Mutating a nanobody against the XisI protein

The starting design was a 113-residue nanobody, modelled with all three of its binding loops (CDRs) against the strands and loops of XisI, a protein from Bacteroidota. All structures and rankings here were computed predictions, not measurements.

Target: MEKIKQYQQIIASTLKEYATSNVPGMEDEVLLDFENNHFQLVTVGWNDGKYLFLPLFHLDIKPDGKIWLMVNNTDVRIAEVLVTKGVPRMDIVLGFQPQAIREYSDYAAA

Starting nanobody: QVQLQESGGGLVQAGGSLRLSCAASGNIFSFNMMGWYRQAPGKEREFVAAIILEDFTVYADSVKGRFTISRDNAKNTVYLQMNSLKPEDTAVYYCASGLRRYWGQGTQVTVSS

Co-folded model of the target and the binder:
Amino acid sequence: MEKIKQYQQIIASTLKEYATSNVPGMEDEVLLDFENNHFQLVTVGWNDGKYLFLPLFHLDIKPDGKIWLMVNNTDVRIAEVLVTKGVPRMDIVLGFQPQAIREYSDYAAA
Amino acid sequence: QVQLQESGGGLVQAGGSLRLSCAASGNIFSFNMMGWYRQAPGKEREFVAAIILEDFTVYADSVKGRFTISRDNAKNTVYLQMNSLKPEDTAVYYCASGLRRYWGQGTQVTVSS
């Protein structure tokens, strides 16, 4: 319980750090579901009659307390950012990679 | 460890054109969002243009219709085609990656009247 609450706060603060509206007409929205442990940063907006909805980051905390990185559409190495904030590498899973690839990473395979 | 290198700046007469390039190198995970910014002496850096994914483009009002941002994914390069240049466009132009974590060193554009 305390570890999961700690990870929730680390994730929330990290997503807020990157929620900067640096492109006119686009909003960076932080979506935090502390009850079900789903966390997302999304950029969304209209320009020239086109609509964009792009998840930049999506993270889950699984029941075993590990953080699963499900989406990273940015140039930020967010798993390393979590490590610098105190999350052990073996509590992070690169969920967007196939399991076979995850076994060769510096992070947990599952 | 992304490195961004701008090129293509120079001196041009008002009404002229320049094409800026931003070559990305290093350990690249994703360049879904790239942008151009500019800074004139004594002013704050301002947004010029961005390209998100393949073809979602955004422009500052001051350059809309005159500047075009594009990308060549095979070369990991983003371009800024600048037409109908005005003296007000004089600035150092910077390329930046998606969440502005990586910046190039800048290229000078000078538009003489």

Numbering is sequential along each chain, not by an antibody scheme. In CDR2, the nanobody's I52, L53, F56 and V58 covered a largely nonpolar patch that included target V23, P24, M26, L52 and L54. CDR1 hydrogen-bonded to target N73, and CDR3 gathered around target D75. Below, mutations are always in the nanobody, and each trial was built on and compared with the reference, the best design up to that point.

Trial 1 was F56Y+R100T. F56 had lain against target M26, N47, K50 and L52, and R100 against target N22. The pair ranked lower, and no reliable pose emerged to show which mutation was responsible.

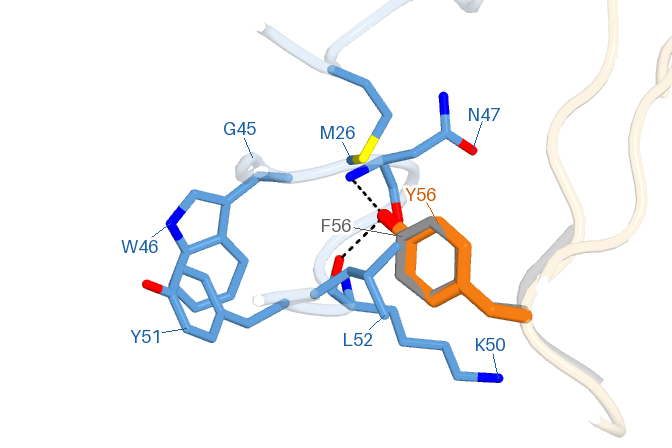
F56Y near target M26, N47, K50 and L52, with the old side chain gray, the new one orange and the target's residues blue. The close-ups each come from a single predicted structure, whose polar contacts are dashed; the discussion ignores those that don't recur across predictions.

Trial 2, V58T, changed a valine that touched target V23, P24 and N47. It ranked far lower, and the nanobody could not be placed with confidence. Threonine has nearly valine's shape, so the likely cost was a hydroxyl in a mostly nonpolar contact.

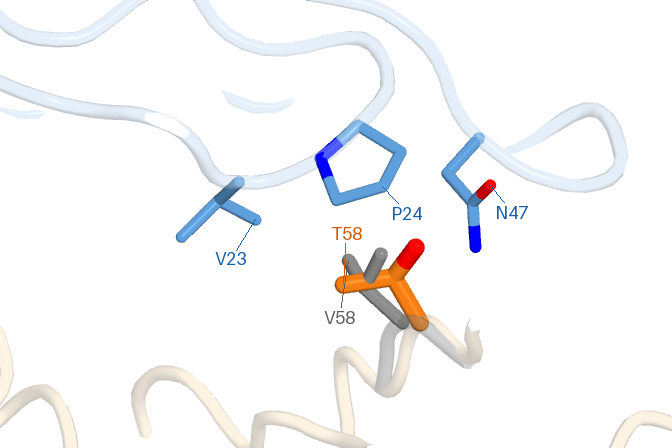
V58T beside target V23, P24 and N47.

In trial 3, F56I replaced the ring lying against target M26 and L52. The variant fell far below the reference, with no dependable pose. A shorter, branched side chain probably could not cover the same surface.

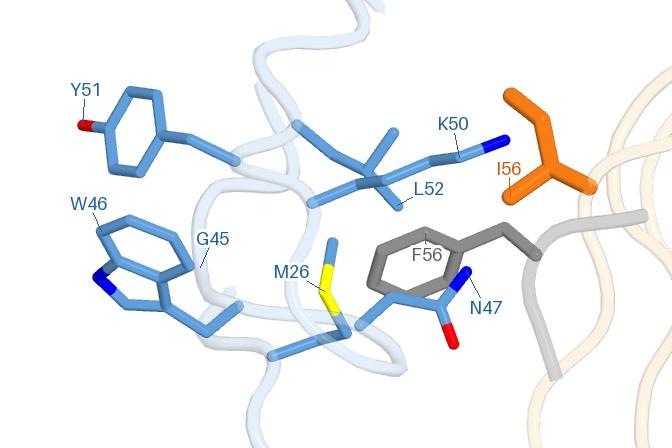
F56I among target M26, N47, K50 and L52.

Trial 4, F56W+L99F, enlarged both that ring and a CDR3 leucine touching target Y18, F57, T74 and V76. It ranked far lower. The pose was uncertain, though crowding at either site was plausible.

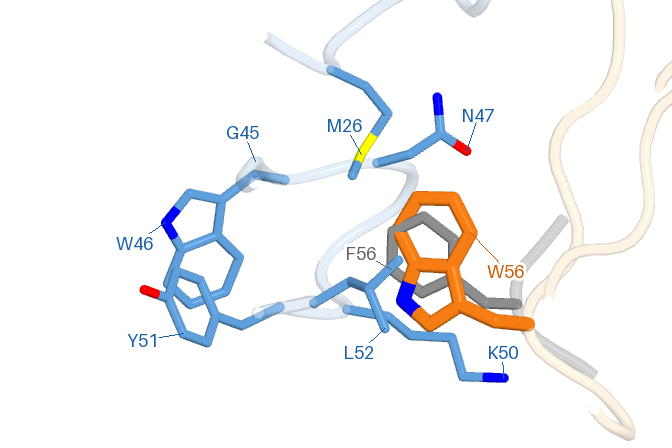
F56W among target M26, N47, K50 and L52.

Trial 5 was M33R+G98M. M33 in CDR1 had only grazed target V23 and L56, as G98 in CDR3 had target N22 and D75. This design ranked higher and became the reference. In a shifted pose, R33 formed a salt bridge with target D28 and hydrogen bonds to N22 and T43. M98 lay against target N22 and V23, its backbone bonding to N22. Both positions seemed to fill underused space, although L99 lost target Y18 and F57.

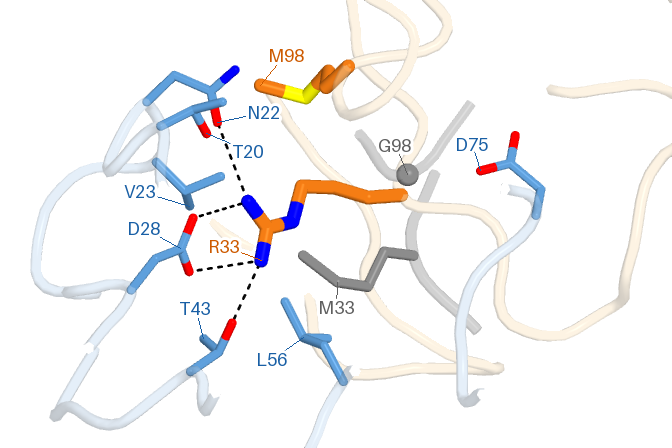
M33R+G98M with target N22, V23, D28 and T43.

Trial 6, S30N, altered a CDR1 serine with no lasting target contact. The result ranked far lower. N30 bonded to the backbone of target T74, but the pose shifted, parting F31 from target N73 and breaking R33's bond to target N22. The new bond apparently did not repay the disturbance.

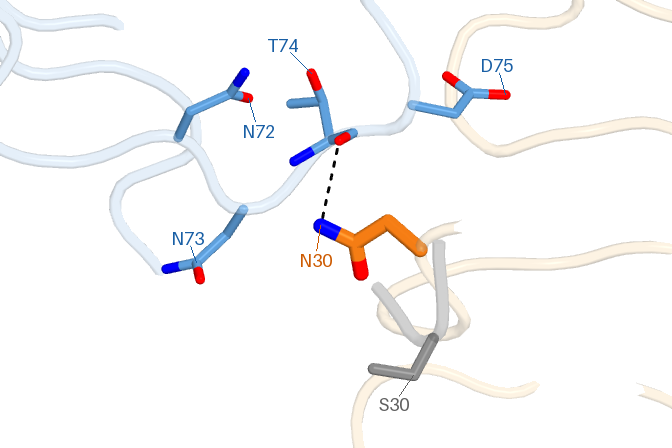
S30N beside target N72, N73, T74 and D75.

Trial 7, F29S+F31I, removed two CDR1 rings. F29 had no steady partner, while F31 rested on target N73 and T74. The variant ranked lower. Neither new side chain held a contact, and R33 lost its bond to target N22. Losing F31's packing was a possible cause, but was not tested alone.

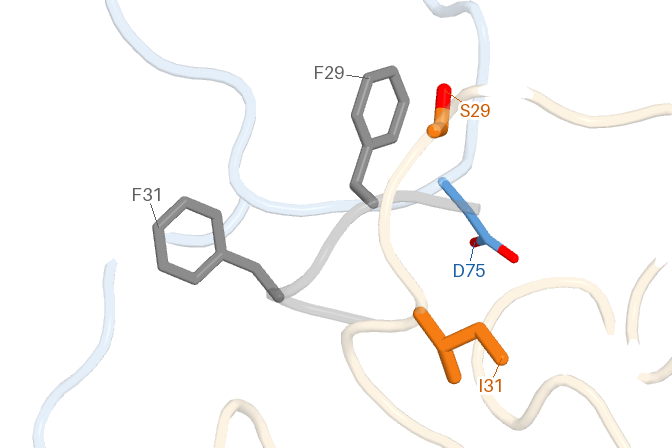
F29S+F31I with target D75, the old binder overlaid on the new pose.

Trial 8, F31I+M98G, removed the same F31 ring along with the methionine lying on target N22 and V23. It ranked far lower. I31 had no stable contact and G98 only brushed the target, suggesting that packing lost in two loops was costly.

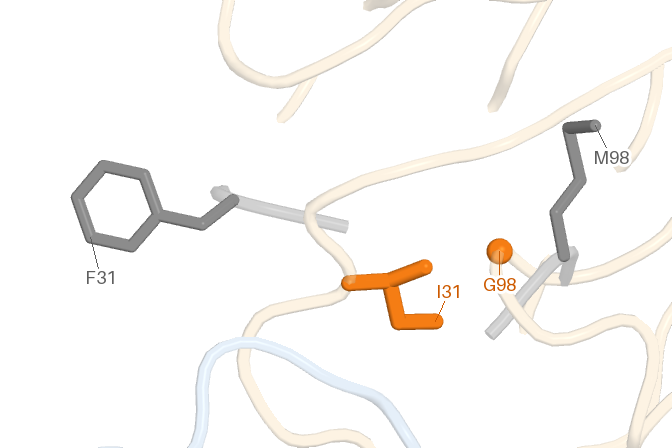
F31I+M98G, with the old binder overlaid on the new pose.

Trial 9, F56M, returned to the CDR2 ring, which now also touched target Y51. The ranking dropped far below the reference. Methionine kept target M26, K50 and L52 but missed N47 and Y51, so nonpolar character without the flat ring seemed insufficient.

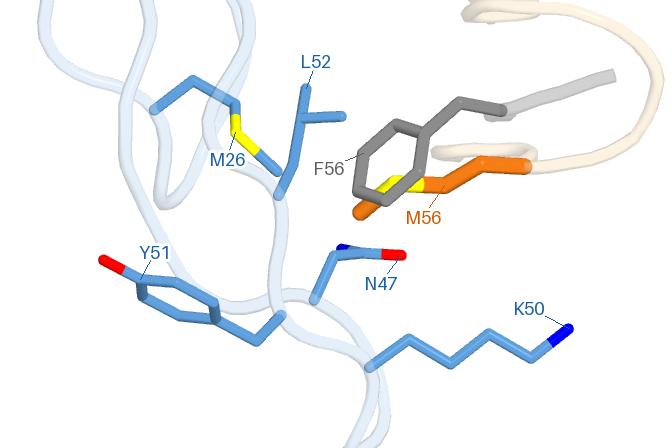
F56M among target M26, N47, K50, Y51 and L52.

Trial 10, F29S+M98P, changed the unengaged F29 and the methionine whose backbone bonded to target N22. It ranked far lower. P98 only skimmed target T20 and N22, and that bond was gone. Proline restricts the backbone and lacks an amide hydrogen, either of which may have mattered.

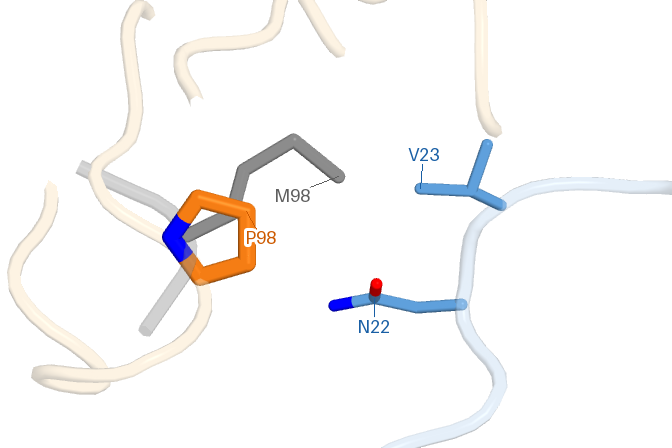
M98P beside target N22 and V23.

Trial 11 was V58Q+L99Y. V58 sat on target V23, P24 and N47, and L99 on target T74. The pair came out far lower, without a trustworthy pose. Both replacements were larger and more polar, and either could have spoiled the fit.

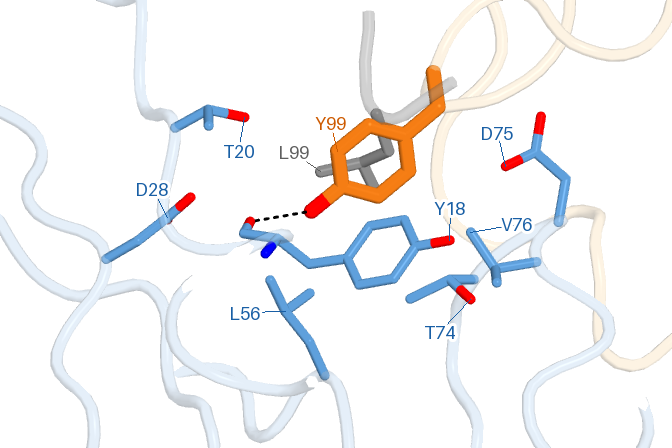
L99Y near target Y18, L56, T74 and V76.

Trial 12 was S30N+R100G. S30 still had no regular partner, whereas R100 now held target D75 by a salt bridge and a bond to its backbone. The combination ranked higher and became the reference. N30 touched target T74, and both N30 and G100 hydrogen-bonded to target D75 through their own backbones. Since S30N alone had ranked far lower, glycine's small size or flexibility perhaps let the two loops settle together around D75. R100G was never tried alone.

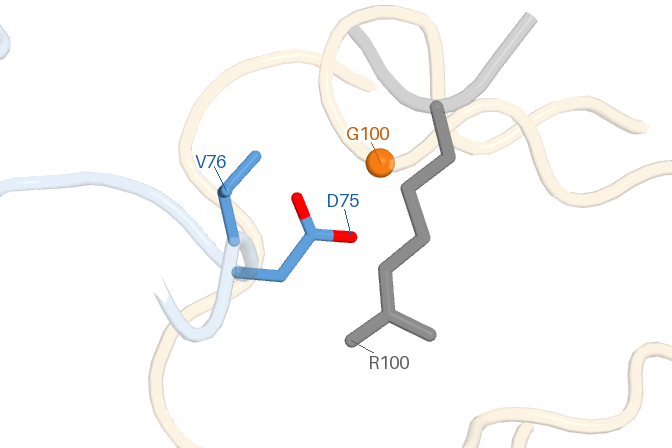
R100G beside target D75 and V76.

Trial 13, L53V+R101K, shortened a leucine resting on target L54 and a CDR3 arginine salt-bridged to target E17. It ranked far lower. V53 scarcely reached the target and K101 held no contact, so reach probably mattered at one or both sites, even with chemical character preserved.

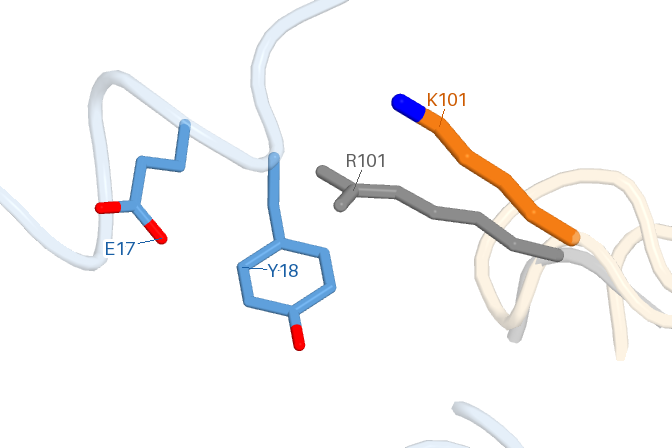
R101K near target E17 and Y18.

In trial 14, F31R+S97Y, both old residues adjoined target D75, F31 lightly and S97 through a hydrogen bond. The design placed far lower. R31 bonded to the backbone of target N72, but Y97 merely leaned on D75, and nanobody N30 and N32 lost hydrogen bonds. The longer side chains may have disrupted this polar network.

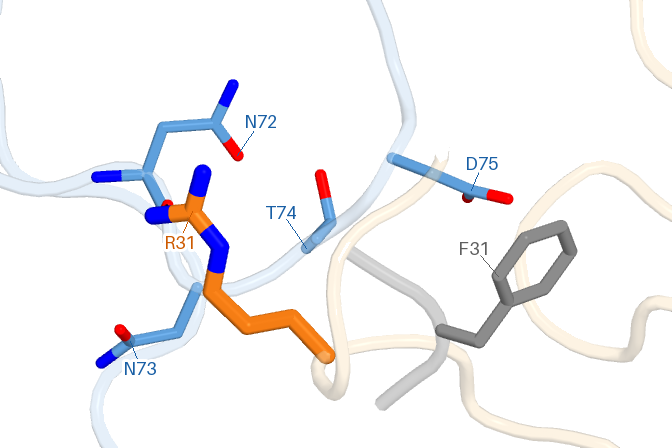
F31R beside target N72, N73, T74 and D75.

Trial 15, A50L+F56L, changed a CDR2 alanine touching target V23 and the ring on target M26 and L52. It ranked far lower and gave no reliable pose. Crowding at position 50, loss of the ring, or both could have been responsible.

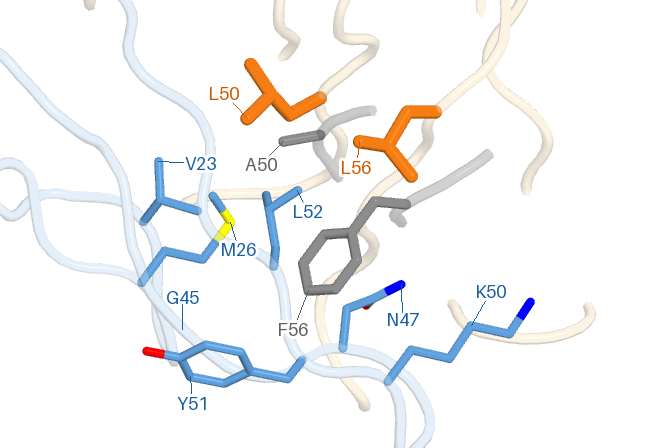
A50L+F56L with target V23, M26, N47, K50 and L52.

Trial 16, R33M, reverted the arginine that linked target D28, N22 and T43. The reversion ranked far lower. M33 only grazed target L56, and M98 lost its packing on target N22 and V23. This isolated the value of R33, which likely both supplied polar bonds and helped seat CDR3.

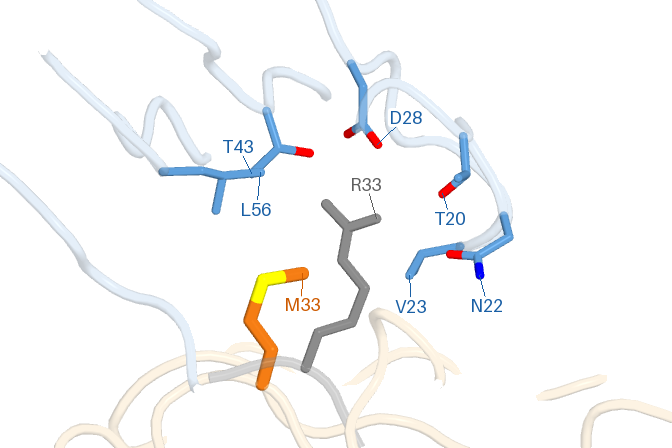
R33M with target N22, V23, D28, T43 and L56.

Trial 17 was F29S alone, at a ring that by now touched target R77. It ranked higher and became the reference. S29 made no steady contact, while the backbone of nanobody T57 regained a bond to target N47. The local contacts did not explain the gain. F29S had appeared in two lower-ranking pairs, where its partners or the earlier reference may have masked its benefit.

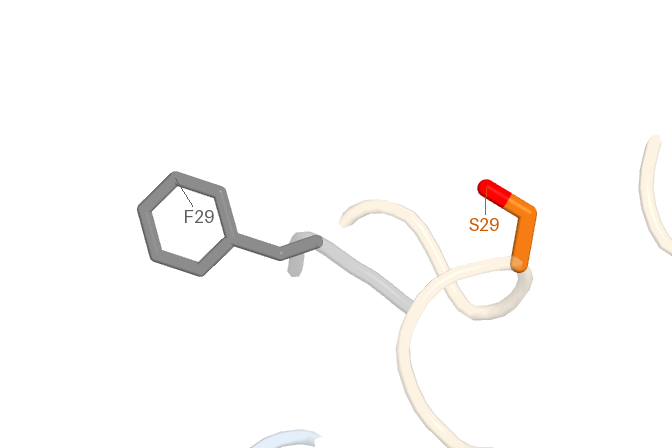
F29S, with the old binder overlaid on the new pose.

The best design overall thus carried F29S+S30N+M33R+G98M+R100G. It ranked far higher than the start, and its interface was predicted with confidence.

Final nanobody: QVQLQESGGGLVQAGGSLRLSCAASGNISNFNRMGWYRQAPGKEREFVAAIILEDFTVYADSVKGRFTISRDNAKNTVYLQMNSLKPEDTAVYYCASMLGRYWGQGTQVTVSS

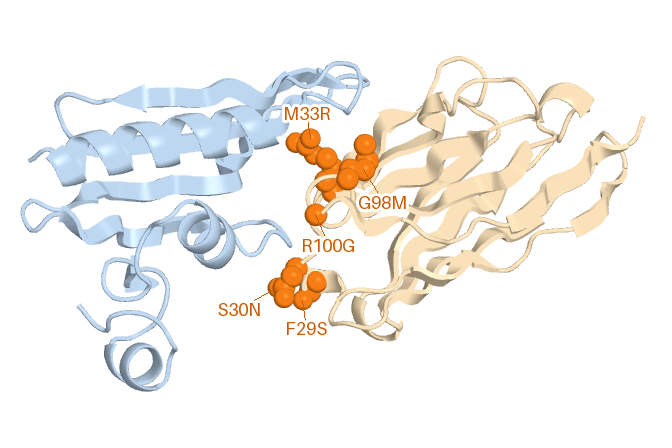
The final complex, with the target pale blue, the nanobody pale orange and the side chains that differ from the start as orange spheres.

Against this target, the predictions favored a closely fitted nonpolar CDR2, with phenylalanine at 56 over target M26 and L52, valine at 58 on target V23 and P24, and A50, I52 and L53 alongside. Every variant that replaced F56 or V58 ranked lower. They also favored arginine at 33 to reach target D28, N22 and T43 and, on evidence from paired mutations only, methionine at 98 against target N22 and V23. Around target D75, they favored hydrogen bonds from a small S97 and the backbones of N30 and G100, with serine at nearby position 29. The changes to avoid were a polar residue at 58, loss of F56 or R33, and N30 without G100. Less certainly, the same went for added bulk at 50, 97 or 99, proline or glycine at 98, replacement of F31, and shorter side chains at 53 or 101.